# A minibinder against the Lon proteolytic domain

The target is the proteolytic domain of mitochondrial Lon protease homolog 1 from Arabidopsis thaliana.

Target sequence: QTPVGVVMGLAWTSMGGSTLYIETTVVEEGEGKGGLNITGQLGDVMKESAQIAHTVARKIMLEKEPENQFFANSKLHLHVPAGATPKDGPSAGCTMITSLLSLATKKPVRKDLAMTGEVTLTGRILPIGGVKEKTIAARRSQIKTIIFPEANRRDFDELAENVKEGLNVHFVDDYGKIFELAFGY

Starting binder: GNEEFVEEYLNEIAERVNKQKELYEKKSREKGGKASMYEILKDLKKNPEFVKLYDEIYDLVEEFYEKANPEARELYEKRSKERGFEPFEFF

Predicted starting complex, target first:
């Protein structure tokens, strides 16, 4: 089981798929101290994705726990190891939201879960690339449960059976469904 | 032994990764050096030469893991990091 604020995502690389962790932590707490610092050699698209994730996580907490002041009062740091490796793209968006909500709820994500998906400000999950590569990377890391965007269902269905065998795959079109899968244990 | 086996695969992979880096640099220059890594890689996924290299790397990695014992897998992962040819990560 990963620590609070640590969530496994899936990357596509020139060497195939890889796993990566999104790590978040609280740096400082105090009235009005809310904010987000970002590190990990992130490119511009991924930096924007992190800002979107912070906004979406904050909106979700307002809806679920209107009295909770966590995001208003917590200065947060989001890091993506390995820090020296250049990274870019939008498909870690849902992973980042989940990491931030893990901090806000003080609850680790369920065991053996990985996810990938681009997220809009309204919480919609957009399709990603590298479904085959990401599936294989998850298998190598002994992940039992993967969350993919609903729009990628066909990409997954077209994979060879030996690649798909034994995995619990969830297809989602909205972040709310990810929240239930990640924290509904 | 495991060292020679691992090095043979890493050398074949590195050769192809270097060719992909050349294609990346060419595409980056075509876009004036201002495009994000995401935009460059998104375009390169449409390039047949880049895709062919990608498929070849994929086959080499899959073949390695199919044949490798646990000791060789551990060595491969260590040396891949040491070589620093960890690729651009696309998300």
């Amino acid at each position: 089981q990963t620590p609070v604020g640590v969530v496994m995502g899936l990357a596509w690389t020139s060497m195939g798929g890889s796993t990566l962790y999104i790590e978040t932590t609280v740096v400082e707490e105090g009235e009005g101290k809310g904010g987000l610092n970002i590190t990990g050699q992130l490119g511009d698209v991924m930096k924007e994705s992190a800002q979107i994730a912070h906004t979406v996580a904050r909106k979700i907490m307002l809806e679920k726990e209107p009295e909770n002041q966590f995001f208003a009062n917590s200065k947060l740091h989001l890091h993506v190891p390995a820090g020296a490796t250049p990274k870019d793209g939008p498909s870690a968006g849902c992973t980042m939201i989940t990491s931030l909500l893990s901090l806000a709820t003080k609850k680790p994500v369920r065991k053996d879960l990985a996810m990938t998906g681009e997220v809009t400000l309204t919480g919609r999950i957009l399709p990603i690339g590298g479904v085959k590569e990401k599936t294989i990377a998850a298998r190598r890391s002994q992940i039992k449960t993967i969350i993919f965007p609903e729009a990628n269902r066909r990409d997954f269905d077209e994979l060879a059976e030996n690649v798909k065998e034994g995995l619990n795959v969830h297809f989602v079109d909205d972040y709310g469904k990810i929240f239930e899968l990640a924290f509904g244990y | 032994g495991n060292e020679e086996f691992v090095e043979e695969y890493l050398n074949e992979i590195a050769e192809r990764v270097n060719k992909q880096k050349e294609l990346y640099e060419k595409k980056s220059r075509e876009k004036g050096g201002k495009a994000s890594m995401y935009e460059i890689l998104k375009d390169l996924k449409k390039n047949p030469e880049f895709v062919k290299l990608y498929d070849e790397i994929y086959d080499l990695v899959e073949e390695f893991y199919e044949k490798a014992n646990p000791e060789a897998r551990e060595l491969y992962e260590k040396r891949s990091k040491e070589r620093g040819f960890e690729p651009f990560e696309f998300f």

All structures and binding outcomes described here come from computation rather than experiment.

## The binder's tail and the target's Asp88 loop

The first candidate makes two swaps in the binder's C-terminal tail, Glu89 to Ile and Phe90 to Ile. Glu89 lies against target Thr13, Thr85 and Lys87, and Phe90 against target Trp12. Their backbones hydrogen-bond to target Asp88 and Trp12, respectively.

Predicted affinity increases, and this candidate becomes the template, the best design so far, on which further swaps are made and judged. Both backbone bonds persist. Ile89 adds contact with target Leu20 and a backbone bond to target Pro86, while Ile90 touches target Trp12 and Asp88. Beta-branched side chains may suit this extended stretch, though neither swap can be credited alone.

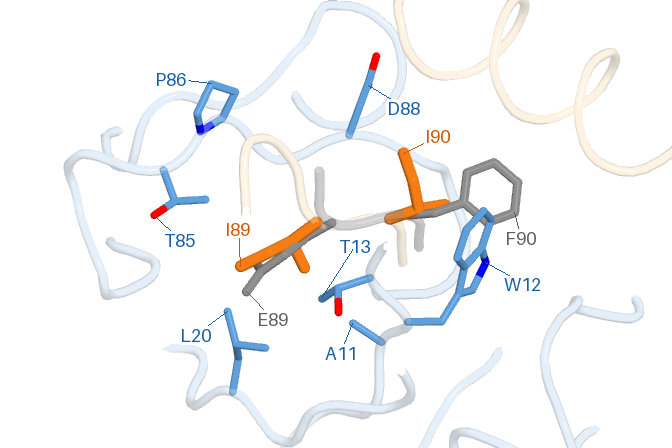
Glu89 to Ile and Phe90 to Ile, with old side chains in gray, new ones in orange, and target residues including Trp12, Leu20 and Asp88 in blue. Only one of the repeated predictions is pictured each time, with dashes for its possible hydrogen bonds; the text goes by what most predictions agree on, which may be fewer bonds.

The next candidate pairs Ser36 to Glu, in a binder loop, with Glu62 to Arg, in helix 3. Ser36 grazes target Val45 and Asp88, and Glu62 just reaches target Arg140. The pair ranks far lower and is dropped. No reliable bound arrangement emerges. Each swap could bring like charges together, but their effects cannot be separated.

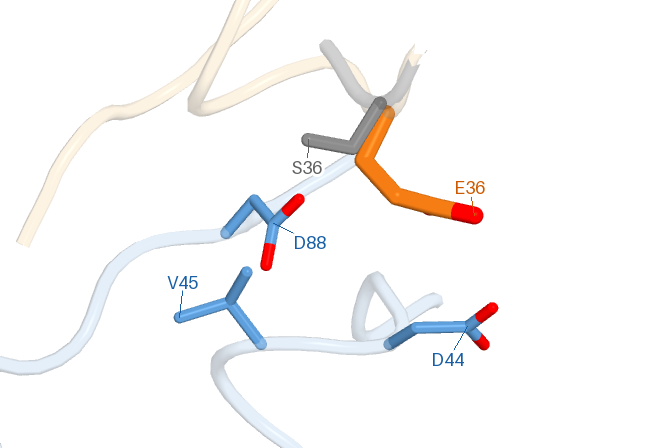
Ser36 to Glu, with target Asp44, Val45 and Asp88.

## The middle of binder helix 3

Ile57 to Ser replaces a side chain that rests on target Met15. The candidate is a better predicted binder and becomes the template. Ser57 only brushes target Ser14, but binder Val17 now meets Met15, and hydrogen bonds form from binder Met37 and Tyr54 to target Asp88 and Glu133, respectively. Other contacts are lost, so the smaller residue may simply let the helices settle differently.

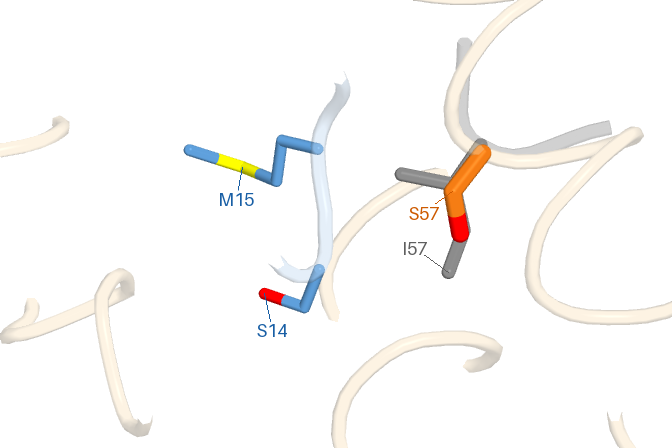
Ile57 to Ser, with target Ser14 and Met15.

Tyr58 to Met alters the neighboring position, which touches target Gly16 and Glu133. This swap is predicted to stabilize the complex and is kept. Met58 holds both contacts and adds target Lys132, while binder Lys45 gains a salt bridge to Glu133. A flexible, nonpolar chain probably fits against this target helix more easily than a rigid ring.

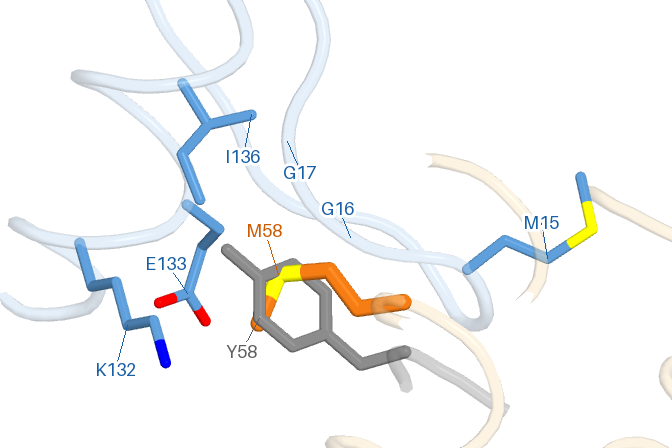
Tyr58 to Met, with target Gly16, Lys132, Glu133 and Ile136.

## Around target Leu20, Pro90 and Trp12

Phe91 to Glu changes the binder's terminal residue. Its ring sits in a largely nonpolar target pocket that includes Leu10, Ala11, Leu20, Met46, Val80 and Ala92. Predicted affinity is far lower, so Phe91 stays. Glu91 retains the backbone hydrogen bonds to target Asp88 and Ser91 but loses the packing. The likely cost is a charged group that cannot replace the buried hydrophobic surface.

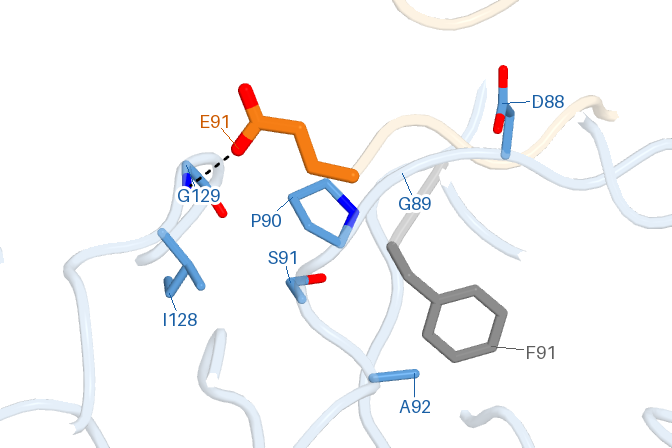
Phe91 to Glu, with target Asp88, Ser91 and Ala92.

In binder helix 2, Tyr38 to Lys replaces a ring lying across target Asp88, Gly89 and Pro90. The result is a much poorer predicted binder, and the template is unchanged. The candidate cannot be placed on the target with confidence, so its contacts are unknown. The target loop may need a broad, flat partner more than a positive charge near Asp88.

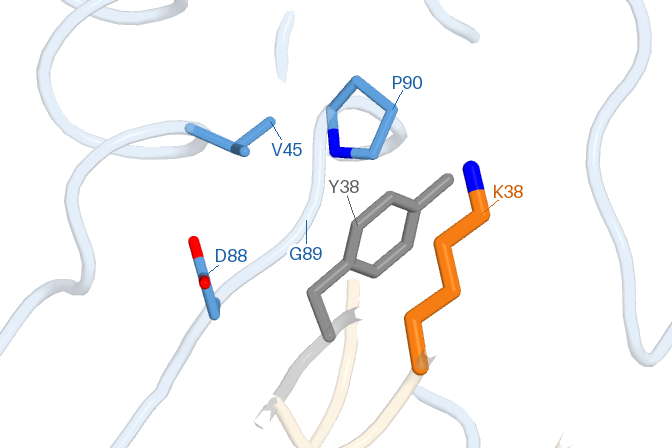
Tyr38 to Lys, with target Val45, Asp88, Gly89 and Pro90.

Back in the tail, Phe88 to Ile changes a residue that covers target Trp12, Thr13 and Ser14. Predicted affinity decreases, and the swap is set aside. Ile88 makes only glancing contact with those residues and target Pro86, suggesting that it lacks the reach of the ring.

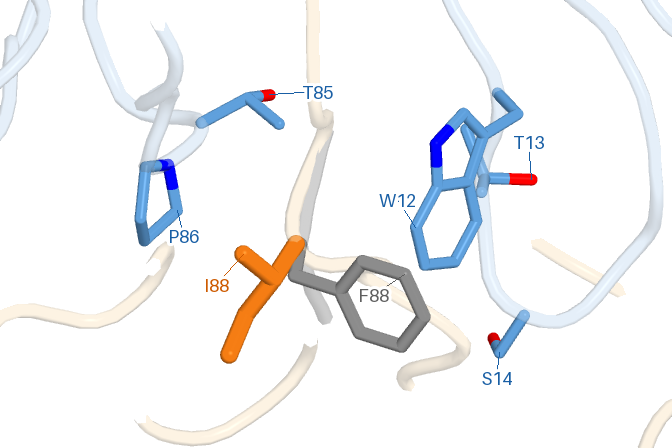
Phe88 to Ile, with target Trp12, Thr13, Ser14 and Pro86.

## Along binder helices 3 and 4

Tyr54 to Leu replaces a helix 3 residue that contacts target Trp12, Ser14, Gly16 and Glu133 and hydrogen-bonds to that glutamate. The candidate ranks higher and takes over as the template. Leu54 gives up the hydrogen bond but still touches Trp12, Ser14 and Glu133. Binder Phe50 now reaches target Trp12, and binder Met58 reaches target Ile136. Better nonpolar packing seems to outweigh both the lost bond and the new approach of binder Asp55 to the like-charged Glu133.

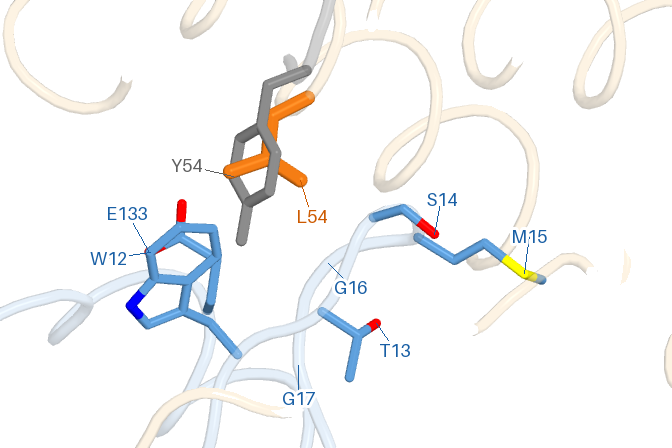
Tyr54 to Leu, with target Trp12, Ser14, Gly16 and Glu133.

Farther along helix 3, Tyr65 to Gln exchanges a ring that leans on target Arg140. The swap is predicted to destabilize the complex, so Tyr65 remains. Gln65 still touches Arg140, and the contacts alone do not explain the decline. One possibility is that an aromatic face pairs better than an amide with the guanidinium group.

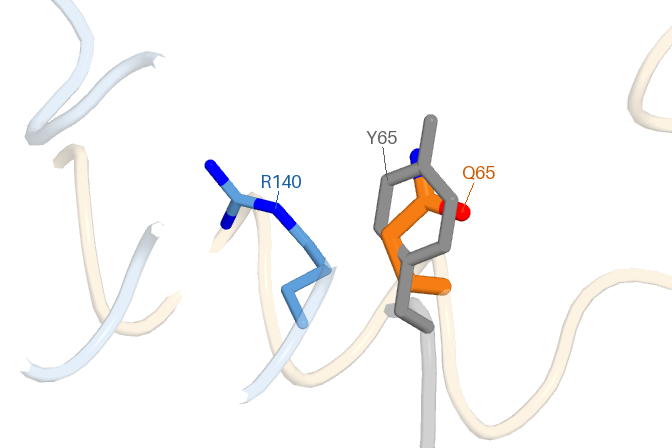
Tyr65 to Gln, with target Arg140.

In helix 4, Tyr76 to Phe removes the hydroxyl from a side chain at the fringe of target Met15. Predicted affinity is higher, and Phe76 joins the template. The ring now rests against Met15, as do binder Ser80 and Glu86, and Glu86 also hydrogen-bonds to target Thr13. Losing the polar tip plausibly lets this region close around the methionine.

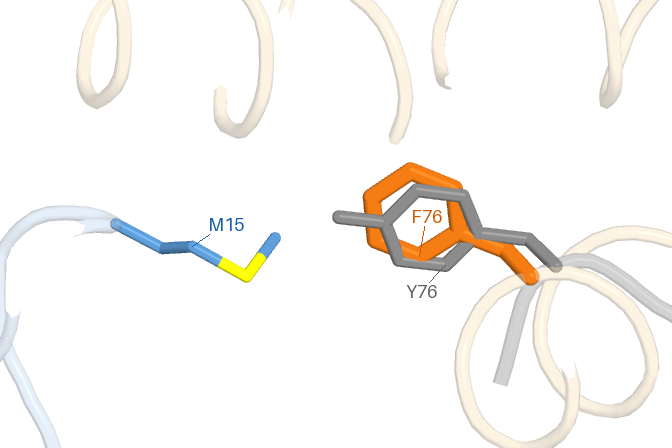
Tyr76 to Phe, with target Met15.

## Where the tail and helix 2 meet the target

Phe91 to Leu puts an aliphatic side chain in place of the ring enclosed by target residues including Leu10, Leu20, Ile22, Met46 and Val80. Predicted affinity is about the same, and the template keeps Phe91. Leu91 touches less of the pocket but holds target Leu20, Met46 and Ala92, with backbone bonds to target Asp88 and Ser91. Set beside the glutamate result, this suggests that hydrophobicity matters more here than aromaticity.

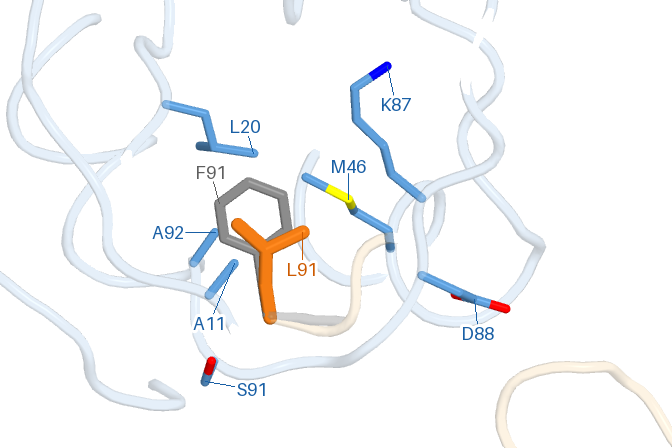
Phe91 to Leu, with target Leu20, Met46, Ser91 and Ala92.

Tyr38 to Gln substitutes a neutral amide for the ring, which in this template spans target Val45, Asp88, Gly89 and Pro90. This candidate ranks lower and is not kept. Gln38 reaches Asp88 and Gly89 but loses Val45 and Pro90. As with lysine, a slender chain with a polar end seems a poor match for these nonpolar surfaces.

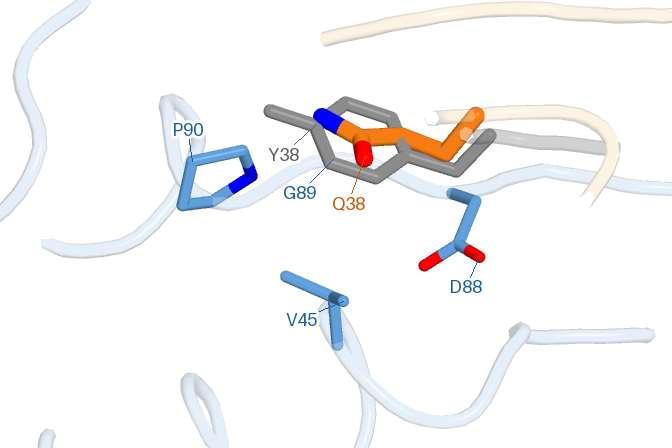
Tyr38 to Gln, with target Val45, Asp88, Gly89 and Pro90.

Ile90 to Val shortens a tail side chain that touches target Trp12 and Asp88. The ranking is essentially unchanged, and Ile90 stays. Val90 loses the Asp88 contact but preserves both the packing and the backbone bond with Trp12, which appear to be the main job of this position.

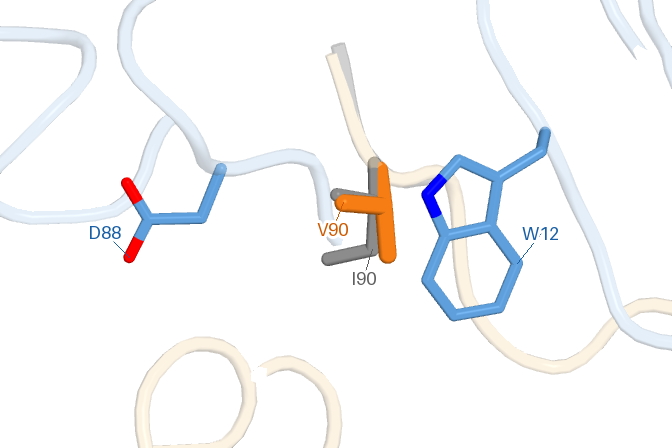
Ile90 to Val, with target Trp12 and Asp88.

Leu41 to His changes a helix 2 residue that also lies against target Trp12. The candidate is a poorer predicted binder, leaving the template as it is. His41 still contacts Trp12, but binder Phe88 loses its hold on target Trp12, Thr13 and Ser14. The more polar, rigid imidazole may disturb the cluster around the tryptophan.

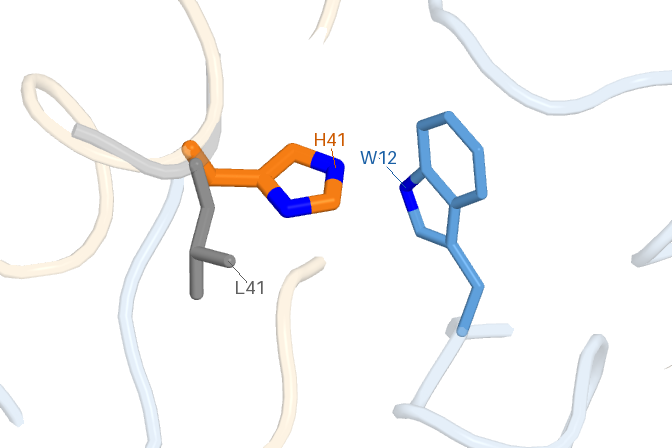
Leu41 to His, with target Trp12.

Ile89 to Ala and Ile90 to Pro come together in the tail. Ile89 touches target Leu20, Thr85 and Lys87, with backbone bonds to target Pro86 and Asp88. Ile90 touches target Trp12 and Asp88, with a backbone bond to Trp12.

Predicted affinity decreases sharply, and both isoleucines are retained. The new residues only skim the target, and their backbone bonds are gone. Alanine offers little packing surface and proline has no amide hydrogen to donate, so either or both could be responsible.

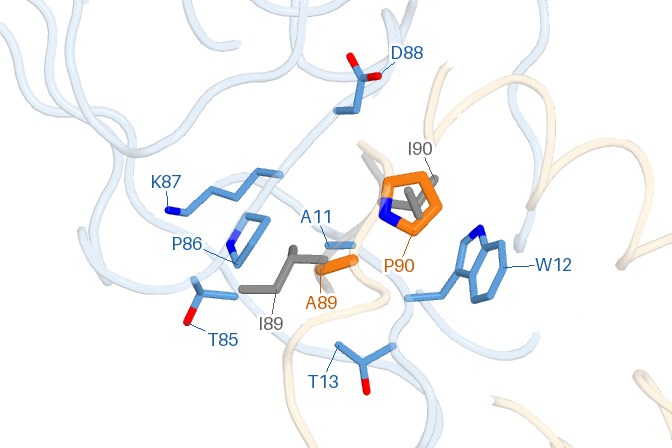
Ile89 to Ala and Ile90 to Pro, with target Trp12, Pro86, Lys87 and Asp88.

Phe88 to Ile is now tried on the current template, where the ring still spans target Trp12, Thr13 and Ser14. Predicted affinity is lower, and Phe88 is kept. Ile88 sits against target Pro86 instead, and binder Glu86 loses its hydrogen bond to target Thr13. In both backgrounds, isoleucine appears unable to cover the surface that phenylalanine does.

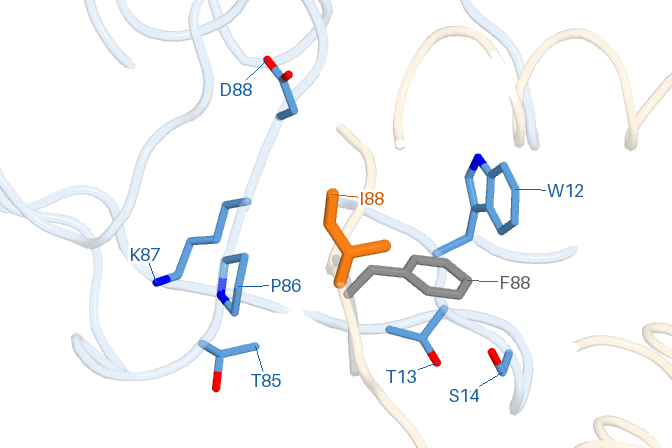
Phe88 to Ile, with target Trp12, Thr13, Ser14, Pro86 and Lys87.

## The interface as a whole

The best design carries Tyr54 to Leu, Ile57 to Ser, Tyr58 to Met, Tyr76 to Phe, Glu89 to Ile and Phe90 to Ile. It ranks far higher than the start, and its interface is predicted with confidence.

Final binder: GNEEFVEEYLNEIAERVNKQKELYEKKSREKGGKASMYEILKDLKKNPEFVKLLDESMDLVEEFYEKANPEARELFEKRSKERGFEPFIIF

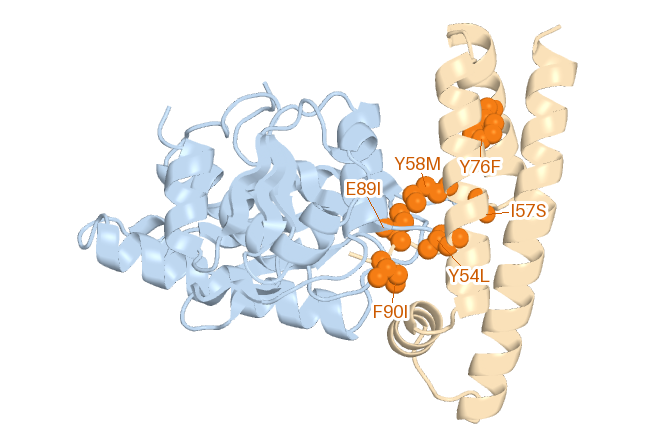
The final complex, with the target in pale blue, the binder in pale orange and side chains that differ from the start as orange spheres.

The predictions favor a binder tail that hydrogen-bonds through its backbone to target Trp12, Pro86 and Asp88. Its preferred side chains are nonpolar: Phe at binder position 88, Ile at 89, Ile or Val at 90, and Phe or Leu at 91, in the pocket by target Leu20 and Met46.

On the binder's helices, they favor Tyr38 over target Pro90, Leu41 and Leu54 around target Trp12, and a small Ser57. Flexible Met58 suits the target helix at Lys132 and Ile136, while aromatic Tyr65 and Phe76 suit target Arg140 and Met15, respectively.

They disfavor an acidic residue at binder position 91, Ile at 88, and more polar replacements at 38, 41 and 65. They also argue against combining Ala89 with Pro90, which gives up backbone pairing, or Glu36 with Arg62, which risks placing like charges across the interface.